# Nanobody variants against ribonuclease VapC

The target was bacterial ribonuclease VapC.

Target sequence: MILDTSGLLAAIDSDQRSHAAARRAIEADGGPFILSPFVLAELDYLLATRVGRGAQLALLDEVGRGAYRLERFTATDVARATEVLRRYEDLDLGLTDASNVVLSRRHGVSDILTLDERHFRVLSAAENRPFRLLPADL

Starting nanobody, numbered sequentially along the chain: EVQLVESGGGLVQAGGSLRLSCAASGFTFEYSAMGWYRQAPGKQRVVVASITLIGALLYPDSVKGRFTISRDNAKNTVYLQMNSLKPEDTAVYYCAKDGSDGEHYDHWGQGTQVTVSS

Co-folded model of the target and the binder:
């Protein structure tokens, strides 16, 4: 399962409408839980500003203990992400969204935890297959 | 003060099932990752199940498919369902609060004994 920022925020923040569904999708998945370093940076900011320092530090502690697969992202991987941005320039994608596409292709994984249907319904996962958007596609 | 109280241990025949409970108090349970650990005599304490902040369920291969961790935030309680028990599962089982609030591994329950007879 690829972990996207909006899906993770939904799973952590109990005020999110999709909170229960996001947690059920995660609990049903056996892993690995693939985490982009750019998603981690976005989530850190959102937890600090919208949820609280307790949740922010809890997440960082879990990442540091290896609870999620925090992926390396090299200069070659940035070049691959740039190719995605150019191919889909009409979608106004950011590096974070492109990084999830690169990681999907690296691991052969098409399941993504996200609320961003606008982008990920259009983007292609590994082997030019569609993403399966969780929790929406449960 | 952080308190963790395990219960539900006992003697069971191989192939049997037990359900452990952990009542938690003295901290913000909702934002705390929780886990189950076990220690056999003369061995190190090892993780057998955990629930992360996002709700991911993590198991070592030795128990995957046999053990299930769950939580009830309304009751501040964590459970461990143990199925298809083996004599090798004989240990003291501990509930633990993960270091999600800056505390690591220093908050353990008293443990509950699980004994699996062959």
């Amino acid at each position: 399962m690829i972990l996207d920022t909006s899906g993770l925020l939904a799973a952590i923040d109990s005020d999110q409408r999709s909170h229960a569904a996001a947690r059920r999708a995660i609990e049903a998945d056996g892993g690995p839980f693939i985490l982009s370093p750019f998603v981690l940076a976005e989530l850190d900011y959102l937890l600090a500003t919208r949820v609280g320092r307790g949740a922010q530090l809890a997440l960082l502690d879990e990442v540091g203990r290896g609870a999620y697969r925090l992926e390396r992202f090299t200069a070659t991987d940035v070049a691959r992400a740039t190719e995605v941005l150019r191919r889909y320039e009409d979608l106004d994608l950011g590096l974070t969204d492109a990084s999830n596409v690169v990681l999907s292709r690296r691991h052969g994984v098409s399941d993504i935890l996200t609320l961003d249907e606008r982008h990920f319904r259009v983007l292609s996962a590994a082997e030019n297959r569609p993403f399966r958007l969780l929790p929406a596609d449960l | 003060e952080v308190q963790l109280v395990e219960s539900g241990g006992g003697l069971v025949q191989a192939g049997g099932s037990l359900r452990l409970s952990c009542a938690a108090s003295g901290f913000t349970f909702e934002y705390s990752a929780m886990g189950w650990y076990r220690q056999a005599p003369g061995k190190q304490r090892v993780v057998v199940a955990s629930i992360t902040l996002i709700g991911a369920l993590l198991y070592p291969d030795s128990v995957k498919g046999r053990f299930t961790i769950s939580r009830d935030n309304a009751k501040n309680t964590v459970y461990l369902q143990m199925n298809s028990l083996k004599p090798e599962d004989t240990a003291v089982y501990y509930c633990a609060k993960d270091g999600s609030d800056g505390e690591h591994y220093d908050h353990w329950g008293q443990g509950t004994q699980v004994t699996v007879s062959s």

All structures and binding effects described here came from computation, not from experiment.

## Step 1: G55Y

Binder G55, in CDR2, grazed target R23, I26 and E27 and was replaced with tyrosine. The variant ranked about level with the starting design, which remained the parent. Y55 packed against target R23 and E27 and hydrogen-bonded to R23, but these contacts brought no predicted advantage.

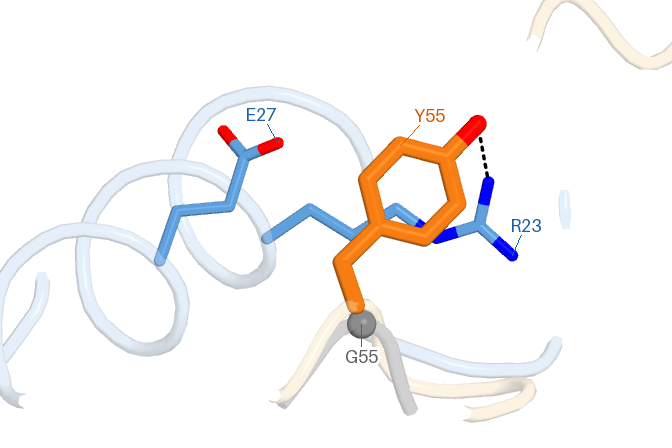
G55Y beside target R23 and E27, with the old side chain in gray, the new one in orange and target residues in blue. These views use one predicted model apiece and draw its polar contacts as dashes; the text goes by what most predictions agree on, which may be fewer bonds.

## Step 2: L53M

In CDR2, L53 lay against target I12, A58 and L59, its backbone hydrogen-bonded to R23 and E62. The methionine variant outperformed the parent in silico and took its place. M53 kept those contacts and added packing against target E62, although binder I54 lost contact with target L8. The longer, flexible side chain probably fitted this largely nonpolar patch more closely.

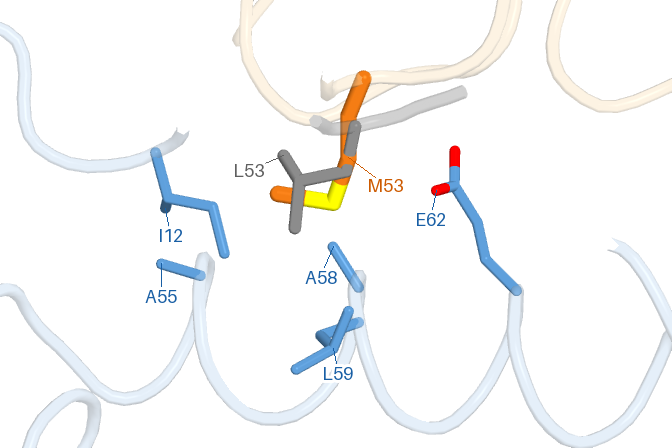
L53M among target I12, A55, A58, L59 and E62.

## Step 3: T52N, I54N, A56W and D98Q

In CDR2, T52 contacted target E62 and hydrogen-bonded to Y68, I54 touched target I12, I26 and Y68, and A56 met target F33. D98, in CDR3, only brushed target R65. With all four replaced, the variant ranked far worse and was dropped. No reliable binding pose emerged. Placing polar asparagine in the hydrophobic site of I54 was one plausible cause, though it was not tested alone.

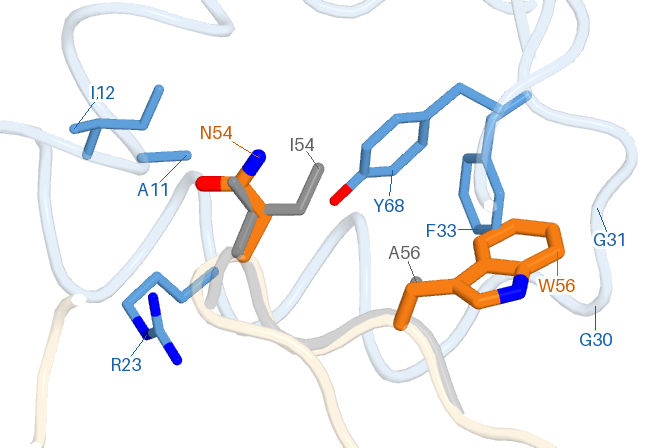
I54N and A56W laid onto the parent's pose, near target I12, R23, F33 and Y68.

## Step 4: M53E and G55R

These replacements put charges at binder M53, which packed against target I12, A58, L59 and E62, and at G55, which skirted target R23, I26 and E27. Predicted binding was far worse, and the parent stayed. The complex could not be modelled with confidence. Burying glutamate among nonpolar residues was probably costly, but the arginine may also have contributed.

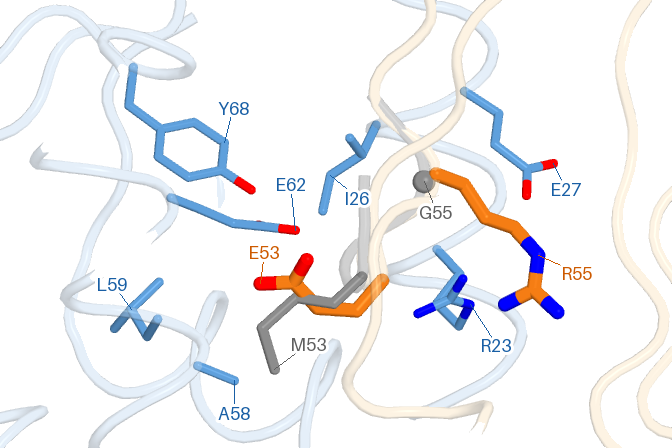
M53E and G55R laid onto the parent's pose, near target R23, E27, A58, L59 and E62.

## Step 5: Y31M, A33Y, T52N and A56I

In CDR1, Y31 rested on target G54 and A55, while A33 lightly touched target E62 and R65. In CDR2, T52 hydrogen-bonded to target Y68 and A56 met target F33. The combination underperformed the parent by a wide margin in silico and was set aside. It had no dependable pose. Both T52N variants had now fared badly, suggesting a role for the threonine's hydrogen bond, but both also enlarged A56.

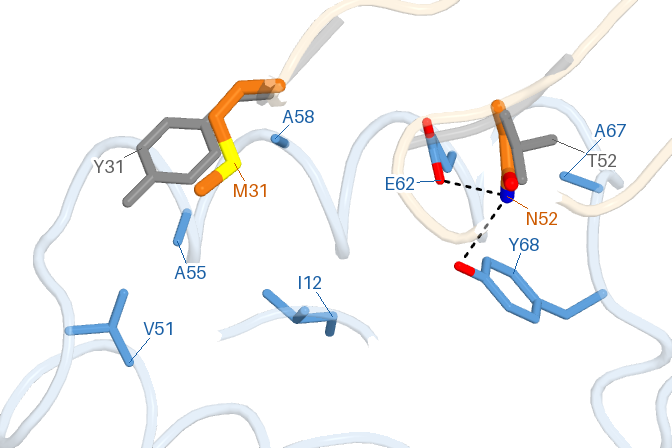
T52N and Y31M near target V51, A55, E62 and Y68.

## Step 6: G55Y

Tyrosine again replaced G55 at the edge of target R23, I26 and E27, now with M53 present. The ranking was essentially unchanged, so glycine stayed. Y55 packed against target R23 and E27, and binder framework residue R71 no longer sat near the like-charged R23. The site appeared to tolerate a neutral ring without rewarding it.

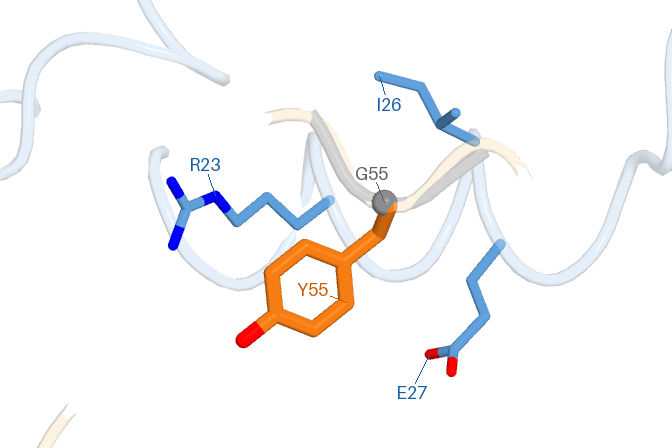
G55Y beside target R23, I26 and E27.

## Step 7: I54W and H104D

Binder I54 sat among target I12, I26 and Y68, whereas H104, in CDR3, scarcely reached target R65. Replacing both was expected to reduce affinity sharply, and neither change was kept. The nanobody could not be placed reliably on the target. Tryptophan may have been too bulky for the space that isoleucine filled, although an effect of the aspartate could not be excluded.

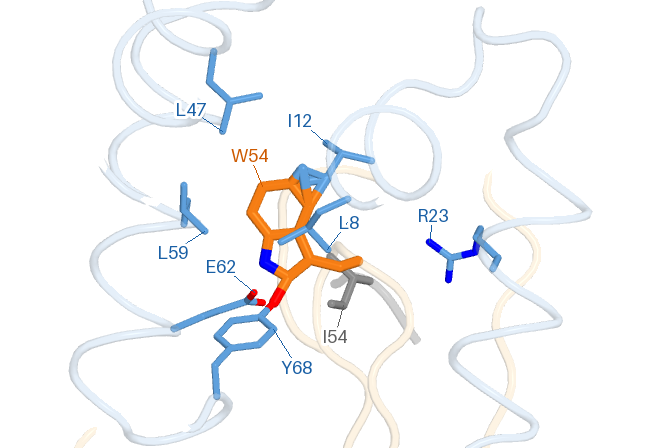
I54W among target L8, I12, R23, L59 and Y68.

## Step 8: S32G

S32, a CDR1 residue in marginal contact with target E62, became glycine. This variant ranked worse and was not carried forward. G32 grazed target A58 and E62, binder A33 gained a backbone hydrogen bond to target E62, and binder M53 and I54 reached target A55 and L8, respectively. These gains did not explain the result; glycine may have made the loop too flexible.

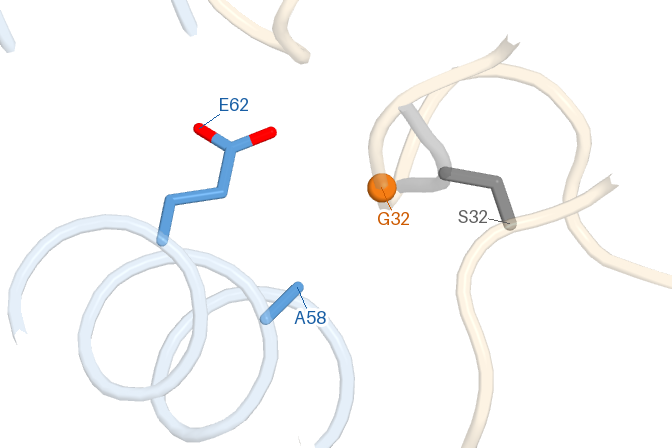
S32G near target A58 and E62.

## Step 9: H104E and Y105P

In CDR3, H104 brushed target R65 and Y105 made no persistent contact with the target. The double replacement was predicted to bind better and became the parent. Neither E104 nor P105 touched the target consistently, so their contacts offered no explanation. A change in loop shape or overall charge was possible.

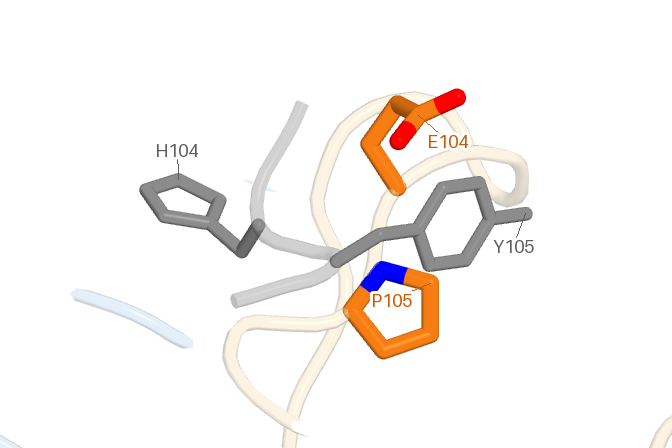
H104E and Y105P, with the old binder laid onto the new pose and no target residue close enough to draw.

## Step 10: L57R, L58Y, D98I and E104H

In CDR2, L57 lay against target E27 and L58 had no lasting contact. In CDR3, D98 formed a salt bridge with target R65, while E104 had no stable partner. Together the replacements ranked better, and all four were carried forward. R57 still packed against target E27 and hydrogen-bonded to its backbone, while Y58 hydrogen-bonded to the backbone of target A67. I98 packed against target R65, and H104 made no regular contact. The new hydrogen bonds may have outweighed the lost salt bridge.

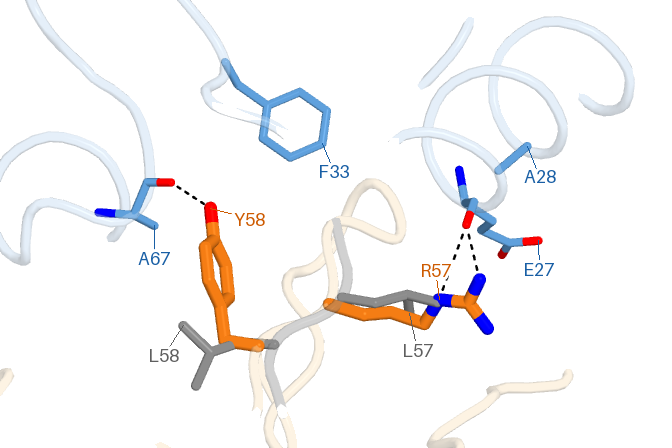
L57R and L58Y near target E27, A28, F33 and A67.

## Step 11: G55E

Glutamate replaced G55, which still bordered target R23, I26 and E27. The variant underperformed in silico, leaving the parent unchanged. E55 packed against target R23 and E27, forming a salt bridge with the first but approaching the negative charge of the second. Repulsion and the cost of shedding water probably exceeded the benefit of the bridge.

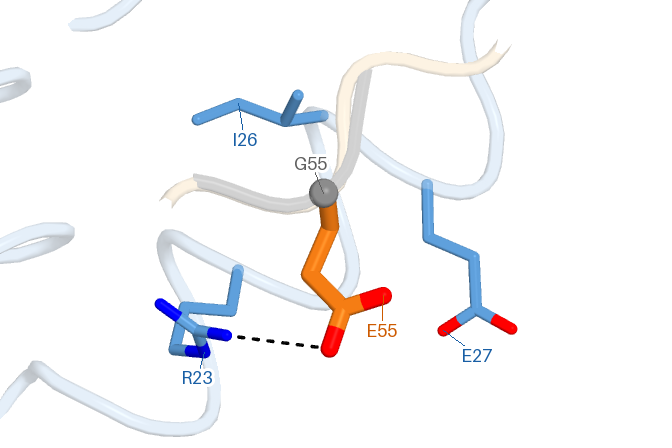
G55E beside target R23, I26 and E27.

## Step 12: S32T and G55K

Both original residues made only glancing contacts, S32 with target E62 and G55 with target R23, I26 and E27. The pair of replacements ranked far worse and was discarded. T32 had no persistent contact, and K55 packed against target R23 and E27, close to the arginine's positive charge. This suggested that either charge at position 55 could meet a repelling neighbour, although S32T may have shared the blame.

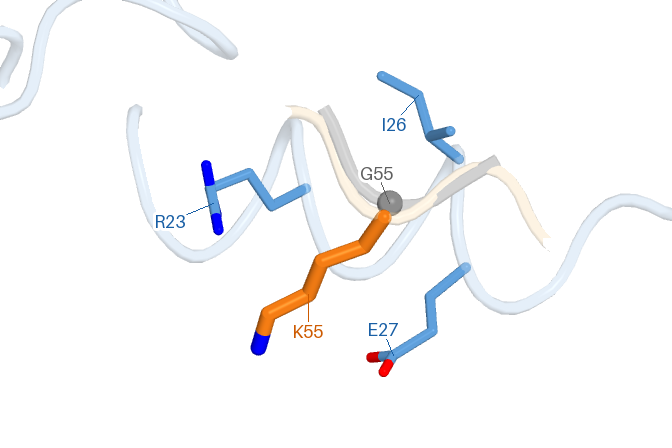
G55K beside target R23, I26 and E27.

## Step 13: A33Y, Y58Q, S100G and G102P

Binder Y58 hydrogen-bonded to the backbone of target A67. Binder A33 and the CDR3 residues S100 and G102 all brushed target R65, with A33 also near target E62 and S100 near target D61. Predicted binding hardly moved, and the parent was retained. Y33 packed against target E62, R65 and A67, and Q58 hydrogen-bonded to the backbone of target G66 and A67. G100 remained peripheral and P102 had no lasting contact. Glutamine may have filled the role of the tyrosine at position 58.

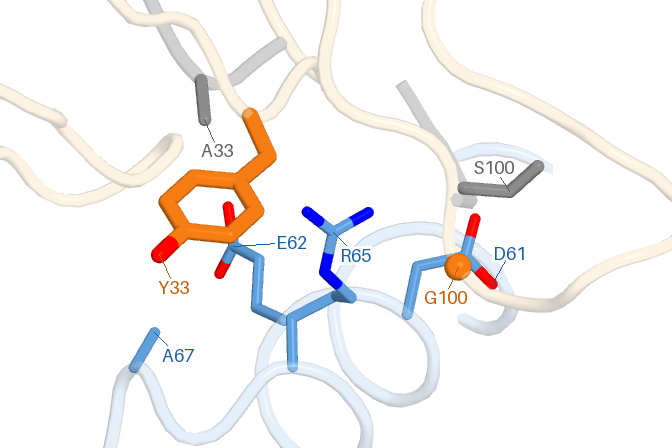
A33Y and S100G near target D61, E62, R65 and A67.

## Step 14: E30Q, T52W, M53E and S100H

Binder T52 engaged target E62 and Y68, and M53 packed against target I12, A58 and E62. E30, in CDR1, had no stable contact, and S100 grazed target D61 and R65. This variant was predicted to bind far worse and was dropped. As with the earlier M53E variant, no trustworthy pose was found. A buried charge at position 53 or crowding by W52 could have been responsible.

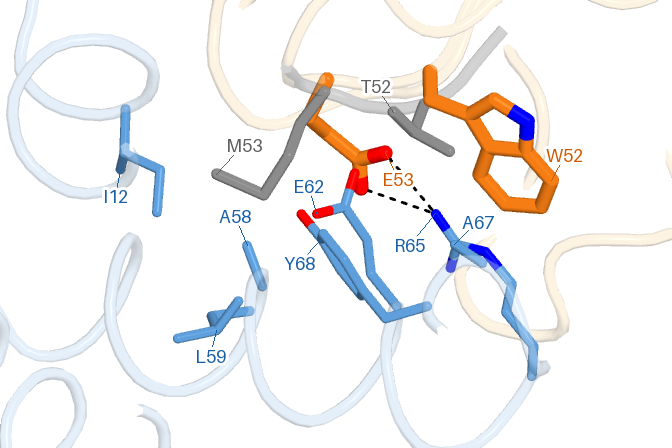
M53E and T52W among target I12, A58, L59, E62 and Y68.

## Step 15: Y58E, I98M, G99Y and D101G

Binder Y58 held its hydrogen bond to the backbone of target A67. In CDR3, I98 packed against target R65, which G99 and D101 only skimmed. The replacements were expected to reduce affinity and were not kept. E58 lost regular contact, and M98, Y99 and G101 touched target R65 only lightly. Losses at positions 58 and 98 may have outweighed gains elsewhere, including a hydrogen bond from binder S100 to target D61.

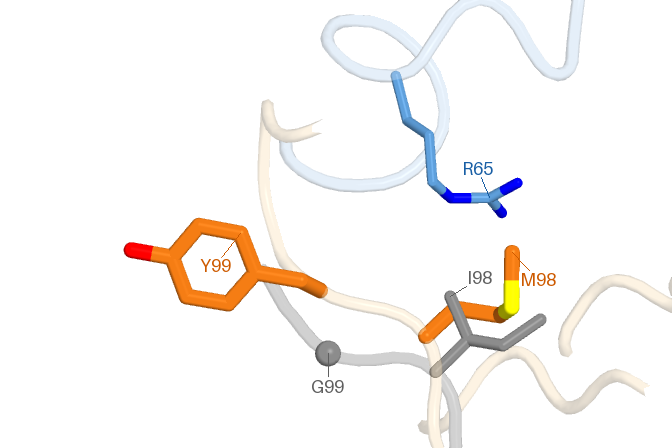
I98M and G99Y near target R65.

## Step 16: G55K, A56M, I98T and G102Q

Binder G55 bordered target R23, I26 and E27, and A56 met target F33. Target R65 lay against binder I98 and was brushed by G102. The variant ranked far worse than the parent, which stayed. K55 packed against target E27, M56 against target I26, F33 and Y68, and Q102 against target R65, which T98 scarcely reached. Binder T52 lost both its packing and its hydrogen bond with target Y68, possibly because the larger M56 displaced it.

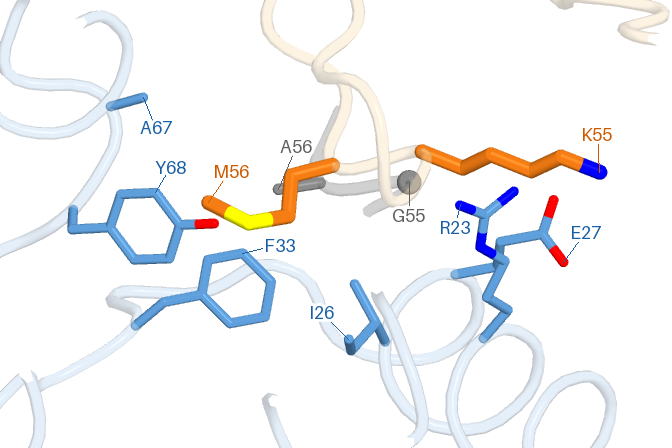
A56M and G55K near target R23, I26, E27, F33 and Y68.

## Step 17: M53F and G102I

Binder M53 packed against target I12, A58 and E62, with backbone hydrogen bonds to R23 and E62, while G102 grazed target R65. The double replacement outperformed the parent in silico and was adopted. F53 preserved those contacts and also reached target L59, whereas I102 remained peripheral. Binder I54 gained a backbone hydrogen bond to target R23, and binder Y58 settled against target A67. Fuller packing by the aromatic ring was a likely reason, although neither replacement was tested alone.

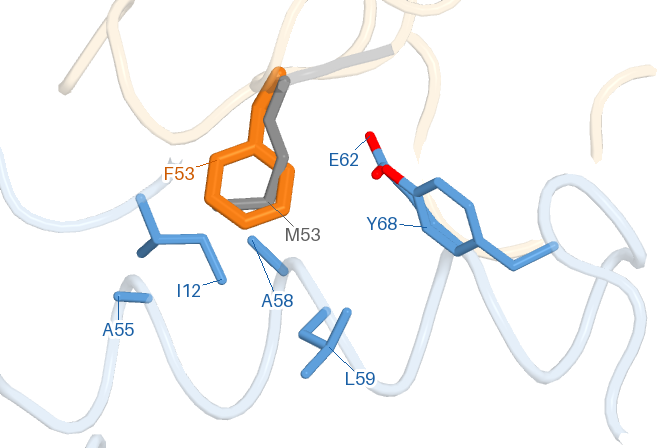
M53F among target I12, A55, A58, L59, E62 and Y68.

## The final design

The step 17 variant was the best overall and ranked far better than the start, with a confidently predicted interface. It differed from the starting nanobody by L53F, L57R, L58Y, D98I, G102I and Y105P.

Final sequence: EVQLVESGGGLVQAGGSLRLSCAASGFTFEYSAMGWYRQAPGKQRVVVASITFIGARYYPDSVKGRFTISRDNAKNTVYLQMNSLKPEDTAVYYCAKIGSDIEHPDHWGQGTQVTVSS

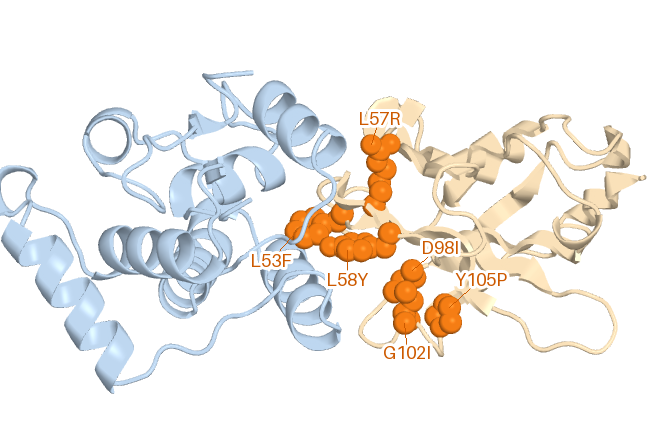
The final complex, with the target in pale blue, the binder in pale orange and side chains that differ from the start as orange spheres.

## What the predictions favored

CDR2 carried most of the modelled interface. The predictions favored a large hydrophobic side chain at binder position 53, methionine or phenylalanine, against target I12, A58, L59 and E62. Around it, the best designs kept T52 hydrogen-bonded to target Y68, I54 among target I12, I26 and Y68, and a small A56 against target F33.

At the margins, the favored combination had R57 and Y58 hydrogen-bonding to the target backbone at E27 and A67, and nonpolar I98 lying against target R65, where a salt bridge was not required. Binder Y31 covered target G54 and A55.

The predictions argued against charge at binder position 55, between target R23 and E27, where glycine sufficed and tyrosine was tolerated. They also disfavored glycine at position 32. Variants with glutamate at 53, asparagine or tryptophan at 52 or 54, or a larger residue at 56 all ranked far worse, though always alongside other replacements. Extra contacts alone did not ensure better predicted binding.